# Minibinder design against a Vibrio Cro/Cl family transcriptional regulator

Target, a Cro/Cl family transcriptional regulator from Vibrio: MNKLREFLNGLSPIDQSQFATDCGTTIASLRTAISKKSKLGAALCMKIEVQSHQKVTRLDLLSTTDCLAIWPNEFNRSNLELNL

Starting minibinder: MNRPEREIFELVDEFVSPGERKKFLEIALYLIKNGYPPEKMSEYLKEIEGDGEDLMDVMEYILGYYELAKRKSPEAAESLIELIKERIEELSQ

All structures, and all verdicts on whether a substitution strengthened, weakened or maintained binding, came from computation rather than measurement.

1. L68→E, in the binder's helix 4, gave a predicted loss against the starting design. Leucine had rested against target P13 and I14. Glutamate kept the I14 contact and hydrogen-bonded to target S12, but left P13. The new bond apparently did not make up for putting a charge on a nonpolar patch.

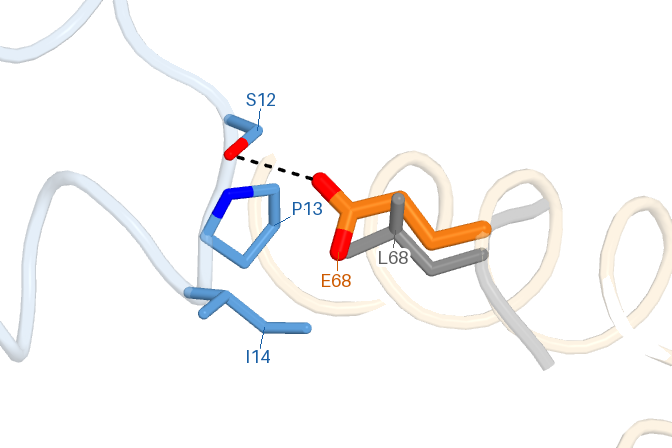
L68→E beside target S12, P13 and I14, with the old side chain in gray, the new one in orange and target residues in blue. Throughout, dashed lines are the polar contacts of just the one model drawn; the text goes by what most predictions agree on, which may be fewer bonds.

2. E10→R, in helix 1, brought a large predicted loss. The glutamate had only grazed target A28, and the arginine variant could not be placed reliably on the target. So faint a contact does not explain the result, though a positive charge may be unwelcome near a target surface bearing arginines.

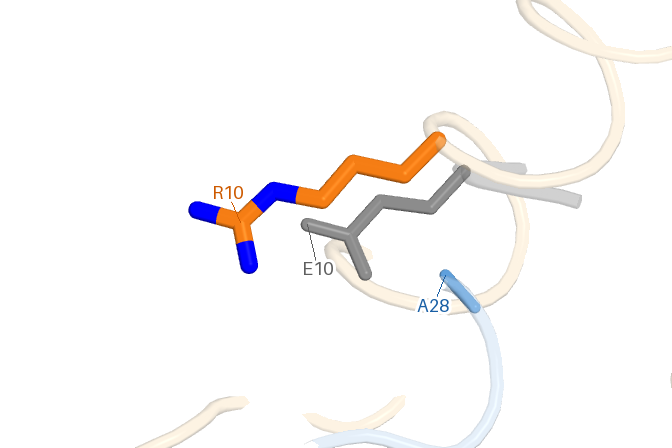
E10→R beside target A28.

3. With E7→L, also in helix 1, the predicted loss was large. Glutamate had hydrogen-bonded to target S17 while lying against target I27, and the variant had no dependable binding pose. Leucine could suit I27, but its side chain cannot accept a hydrogen bond, which probably mattered more.

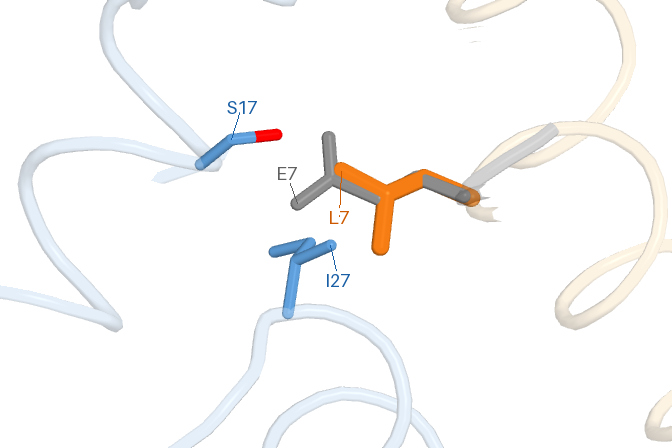
E7→L beside target S17 and I27.

4. D57→N, in helix 4, led to a large predicted loss. Aspartate had formed salt bridges with target R5 and R31, lain against R31 and hydrogen-bonded to target N9. No trustworthy complex emerged with asparagine. Since the two side chains are nearly the same size, the negative charge was probably what counted.

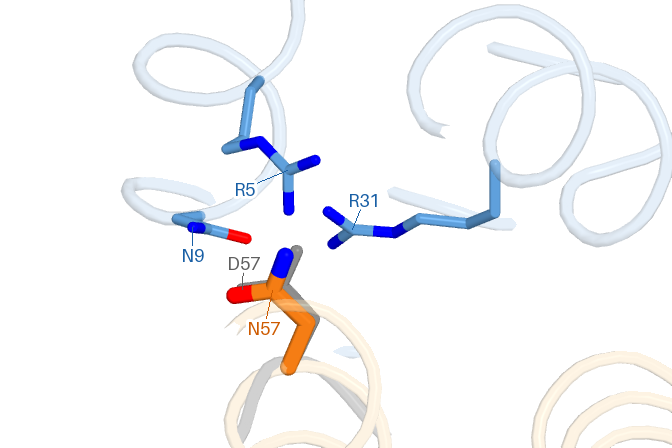
D57→N, laid onto the earlier design's pose, with target R5, N9 and R31.

5. Y61→F, in helix 4, produced a predicted gain and replaced the starting design as the running best. Both rings sat against target P13, Q16 and I27, so the contacts alone do not explain the gain. Tyrosine's hydroxyl had made no hydrogen bond to the target, and removing it may have spared the cost of burying an unpaired polar group.

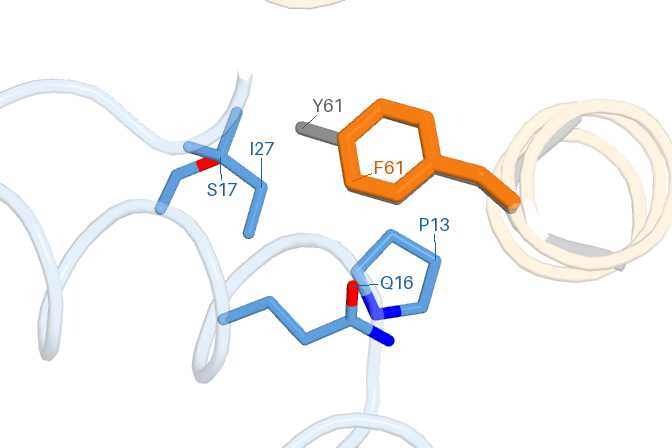
Y61→F among target P13, Q16, S17 and I27.

6. L83→V, in helix 5, was a predicted gain and joined F61 in the running best. Neither side chain touched the target consistently. However, binder R3 in helix 1 acquired hydrogen bonds to the backbone and side chain of target S17 and to target T21. The smaller residue may have acted indirectly, by changing how the binder's helices settled.

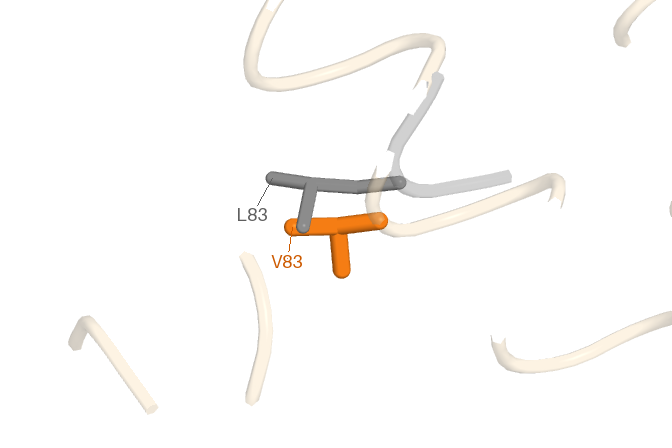
L83→V, with no target residue near enough to be drawn.

7. A large predicted loss followed L68→K. Lysine still touched target I14 but gave up leucine's contact with P13, and binder R3 lost its bond to the side chain of target S17. With both charges now having fared worse than leucine, the patch seemed to prefer a nonpolar partner.

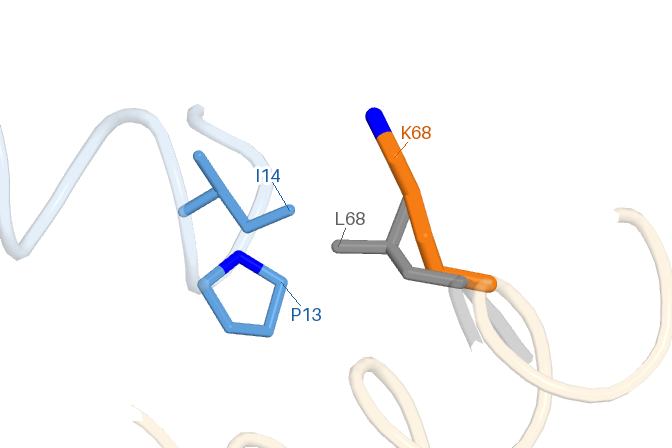
L68→K beside target P13 and I14.

8. F61→V caused a large predicted loss. The ring had spanned target P13, Q16 and I27, whereas the valine variant found no convincing pose. Valine is nonpolar too, but it was probably too short to fill this space, and it is also less favorable in a helix.

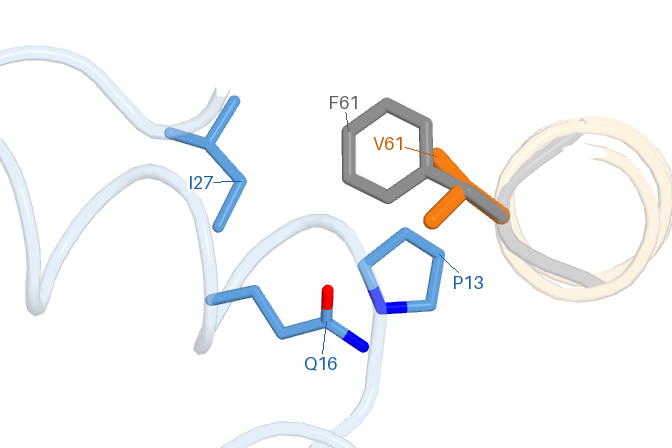
F61→V, laid onto the earlier design's pose, with target P13, Q16 and I27.

9. L68→M registered as a predicted loss. Methionine retained both of leucine's partners, target P13 and I14, although binder R3 again lost its bond to the side chain of target S17. Nonpolar character alone was apparently not enough, and the more flexible chain may have fitted less firmly.

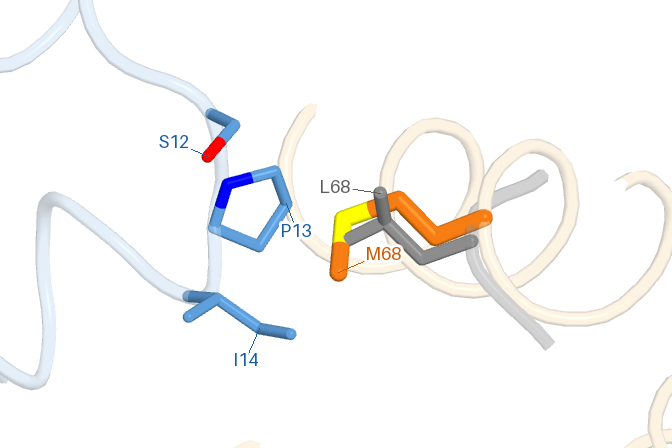
L68→M beside target S12, P13 and I14.

10. K85→E, in helix 5, left predicted binding essentially unchanged and was not kept. Neither residue had a lasting contact with the target, which probably explains why the charge reversal was tolerated. Binder D54 picked up a packing contact with target S35, to no evident benefit.

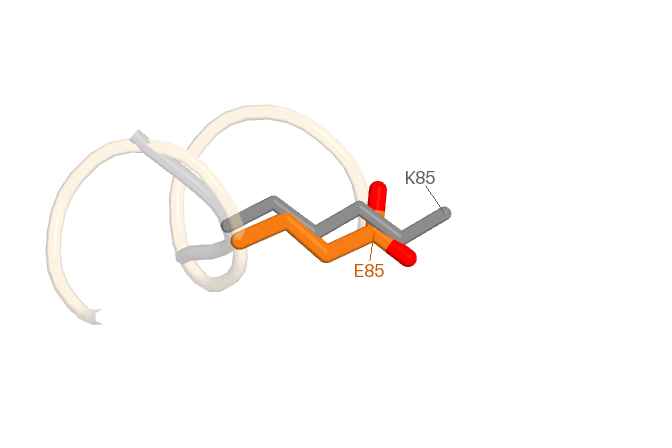
K85→E, with no target residue near enough to be drawn.

11. For E7→H, the prediction was a large loss. Histidine lay against target S17 and I27 but did not reproduce glutamate's hydrogen bond to S17, and binder R3 lost all its bonds to target S17 and T21. Together with the leucine result, this suggested that touching these residues could not replace the carboxylate's bond.

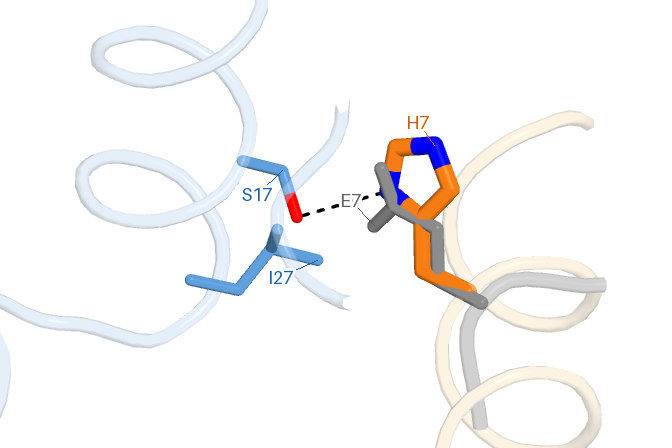
E7→H beside target S17 and I27.

12. R3→E, in helix 1, resulted in a predicted loss. Arginine had hydrogen-bonded to target T21 and to both the backbone and side chain of S17, while the shorter glutamate, which cannot donate such bonds, made no consistent contact. The salt bridge from binder D54 to target R5 also disappeared, so the effect may have spread across the interface.

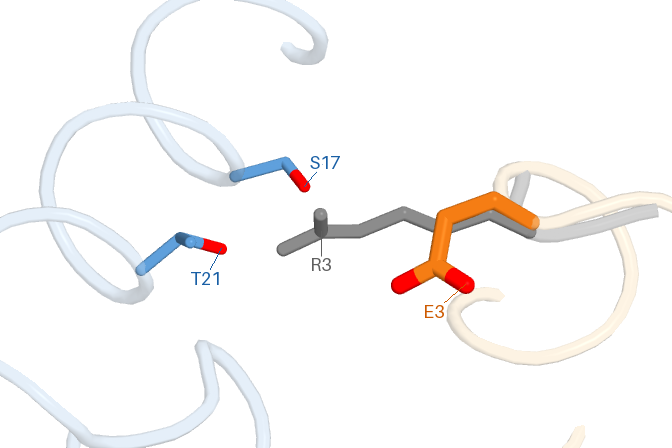
R3→E beside target S17 and T21.

13. F15→Y, in helix 1, came out as a large predicted loss. Phenylalanine had nestled against target R31, T32 and S35, and with tyrosine the binder's placement became uncertain. The only addition was a hydroxyl, so the site may lack either room or a bonding partner for it.

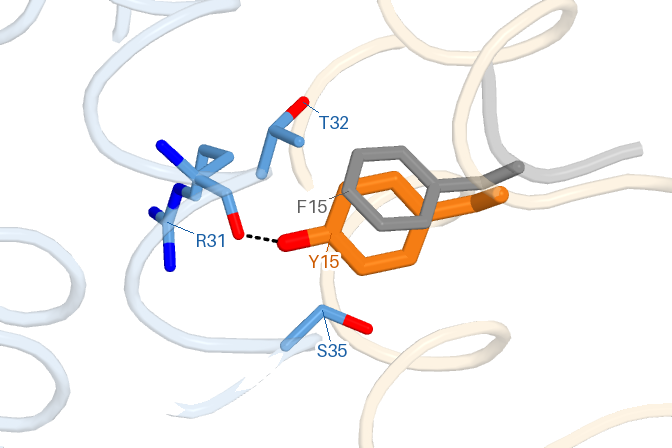
F15→Y beside target R31, T32 and S35.

14. F61→E incurred a large predicted loss. The ring's packing with target P13, Q16 and I27 gave way to a complex that could not be modelled with confidence. Although target R31 was nearby, a carboxylate was probably a poor replacement for a broad nonpolar surface.

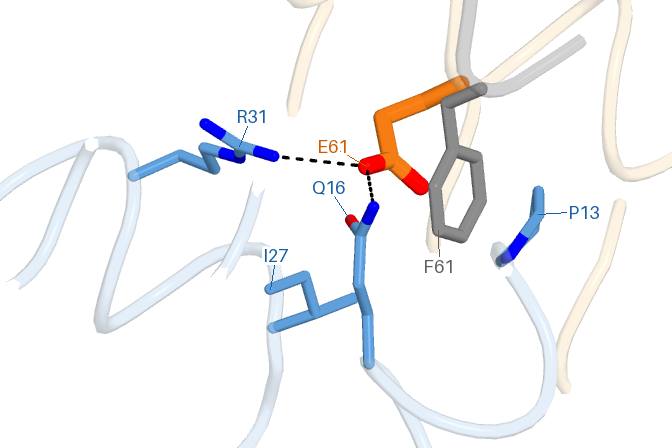
F61→E with target P13, Q16, I27 and R31.

15. E60→R, in helix 4, yielded a predicted gain and was carried into the running best alongside F61 and V83. Glutamate had made no regular contact with the target, and arginine only brushed target N9. That hardly accounts for the gain, whose cause remained unclear.

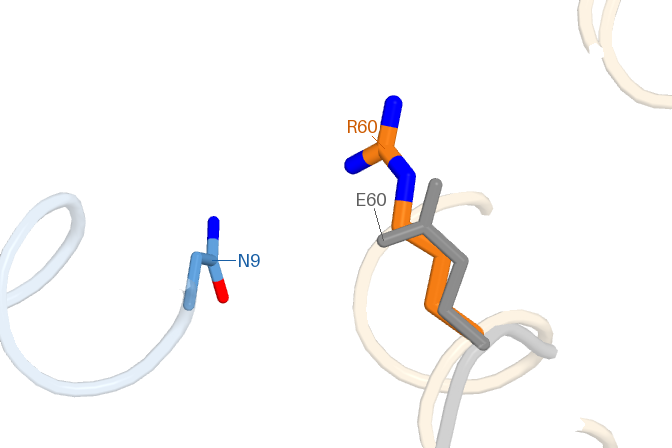
E60→R beside target N9.

16. L68→E, now on the updated running best, was again a predicted loss. Glutamate touched target I14 and left P13, this time without bonding to S12. The same result in two backgrounds supported the view that a charge suits this patch poorly.

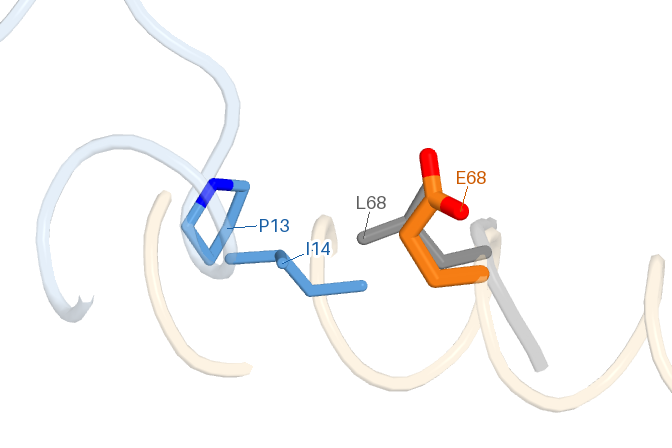
L68→E beside target P13 and I14.

17. P4→V, in helix 1, made no appreciable difference to predicted binding and was not retained. Valine reached target I14, whereas proline had had no stable contact. Binder R3 added a hydrogen bond to target Q18 and binder L11 met target I27, but binder L68 slipped off target P13. These shifts may have offset one another.

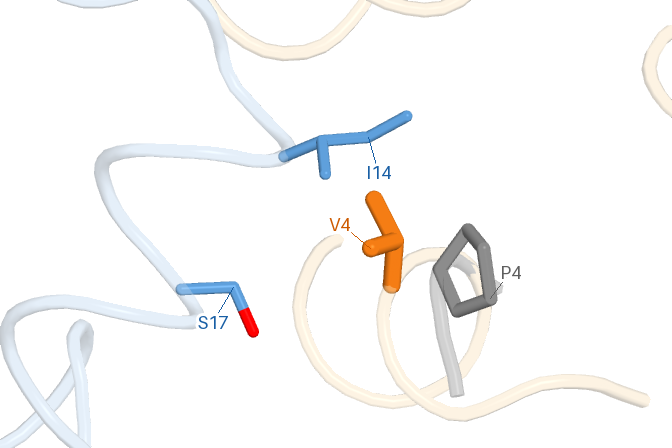
P4→V beside target I14 and S17.

18. L68→I was neutral for predicted binding, so leucine stayed. Isoleucine covered target P13 and I14 just as leucine had. It was the only replacement here to hold its ground, suggesting that the patch suits a compact, branched hydrocarbon side chain.

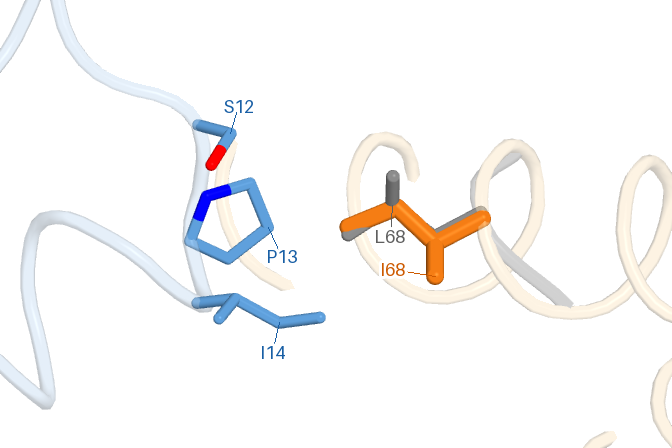
L68→I beside target S12, P13 and I14.

19. F61→D showed a large predicted loss. No credible pose remained once aspartate replaced the ring that had lain against target P13, Q16 and I27. Being both short and charged, it combined the likely drawbacks of valine and glutamate.

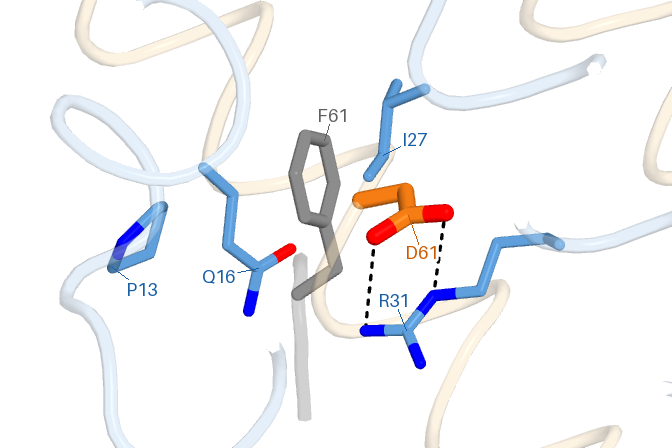
F61→D with target P13, Q16, I27 and R31.

The best design overall came from step 15 and carried E60→R/Y61→F/L83→V. It had a confidently modelled interface and a large predicted gain over the starting design.

Final minibinder: MNRPEREIFELVDEFVSPGERKKFLEIALYLIKNGYPPEKMSEYLKEIEGDGEDLMDVMRFILGYYELAKRKSPEAAESLIEVIKERIEELSQ

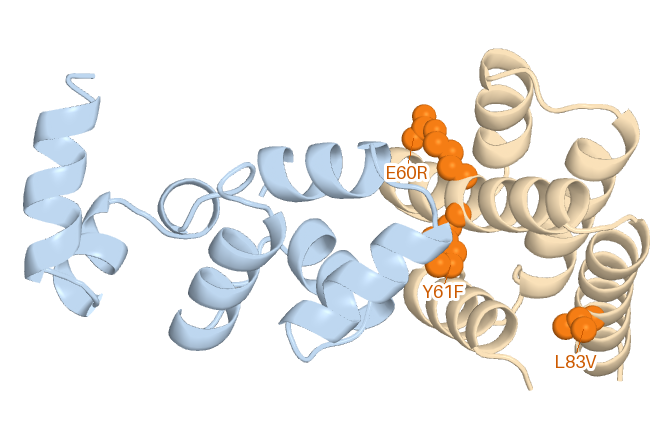
The whole final complex, with the target in pale blue, the binder in pale orange and the side chains that differ from the start as orange spheres.

The predictions favored a binder that met the target's helical surface with its own helices 1 and 4, combining close nonpolar packing with well-placed charges. They preferred phenylalanine at binder position 61, against target P13, Q16 and I27, and at position 15, against target R31, T32 and S35. Position 68 did best with leucine or isoleucine over target P13 and I14. The polar anchors were binder D57, whose negative charge paired with target R5 and R31, binder E7 bonding to target S17, and binder R3 bonding to target S17 and T21.

Binder L11, E14, E53, D54 and Y65 also contacted the target but were never varied, so their preferences remained untested. R60 and V83 were favored despite having little or no direct contact.

The predictions argued against tyrosine in place of either interface phenylalanine, small or acidic residues at 61, and charged residues or methionine at 68. They also disfavored arginine at 10, glutamate at 3, and giving up the carboxylate at either 7 or 57.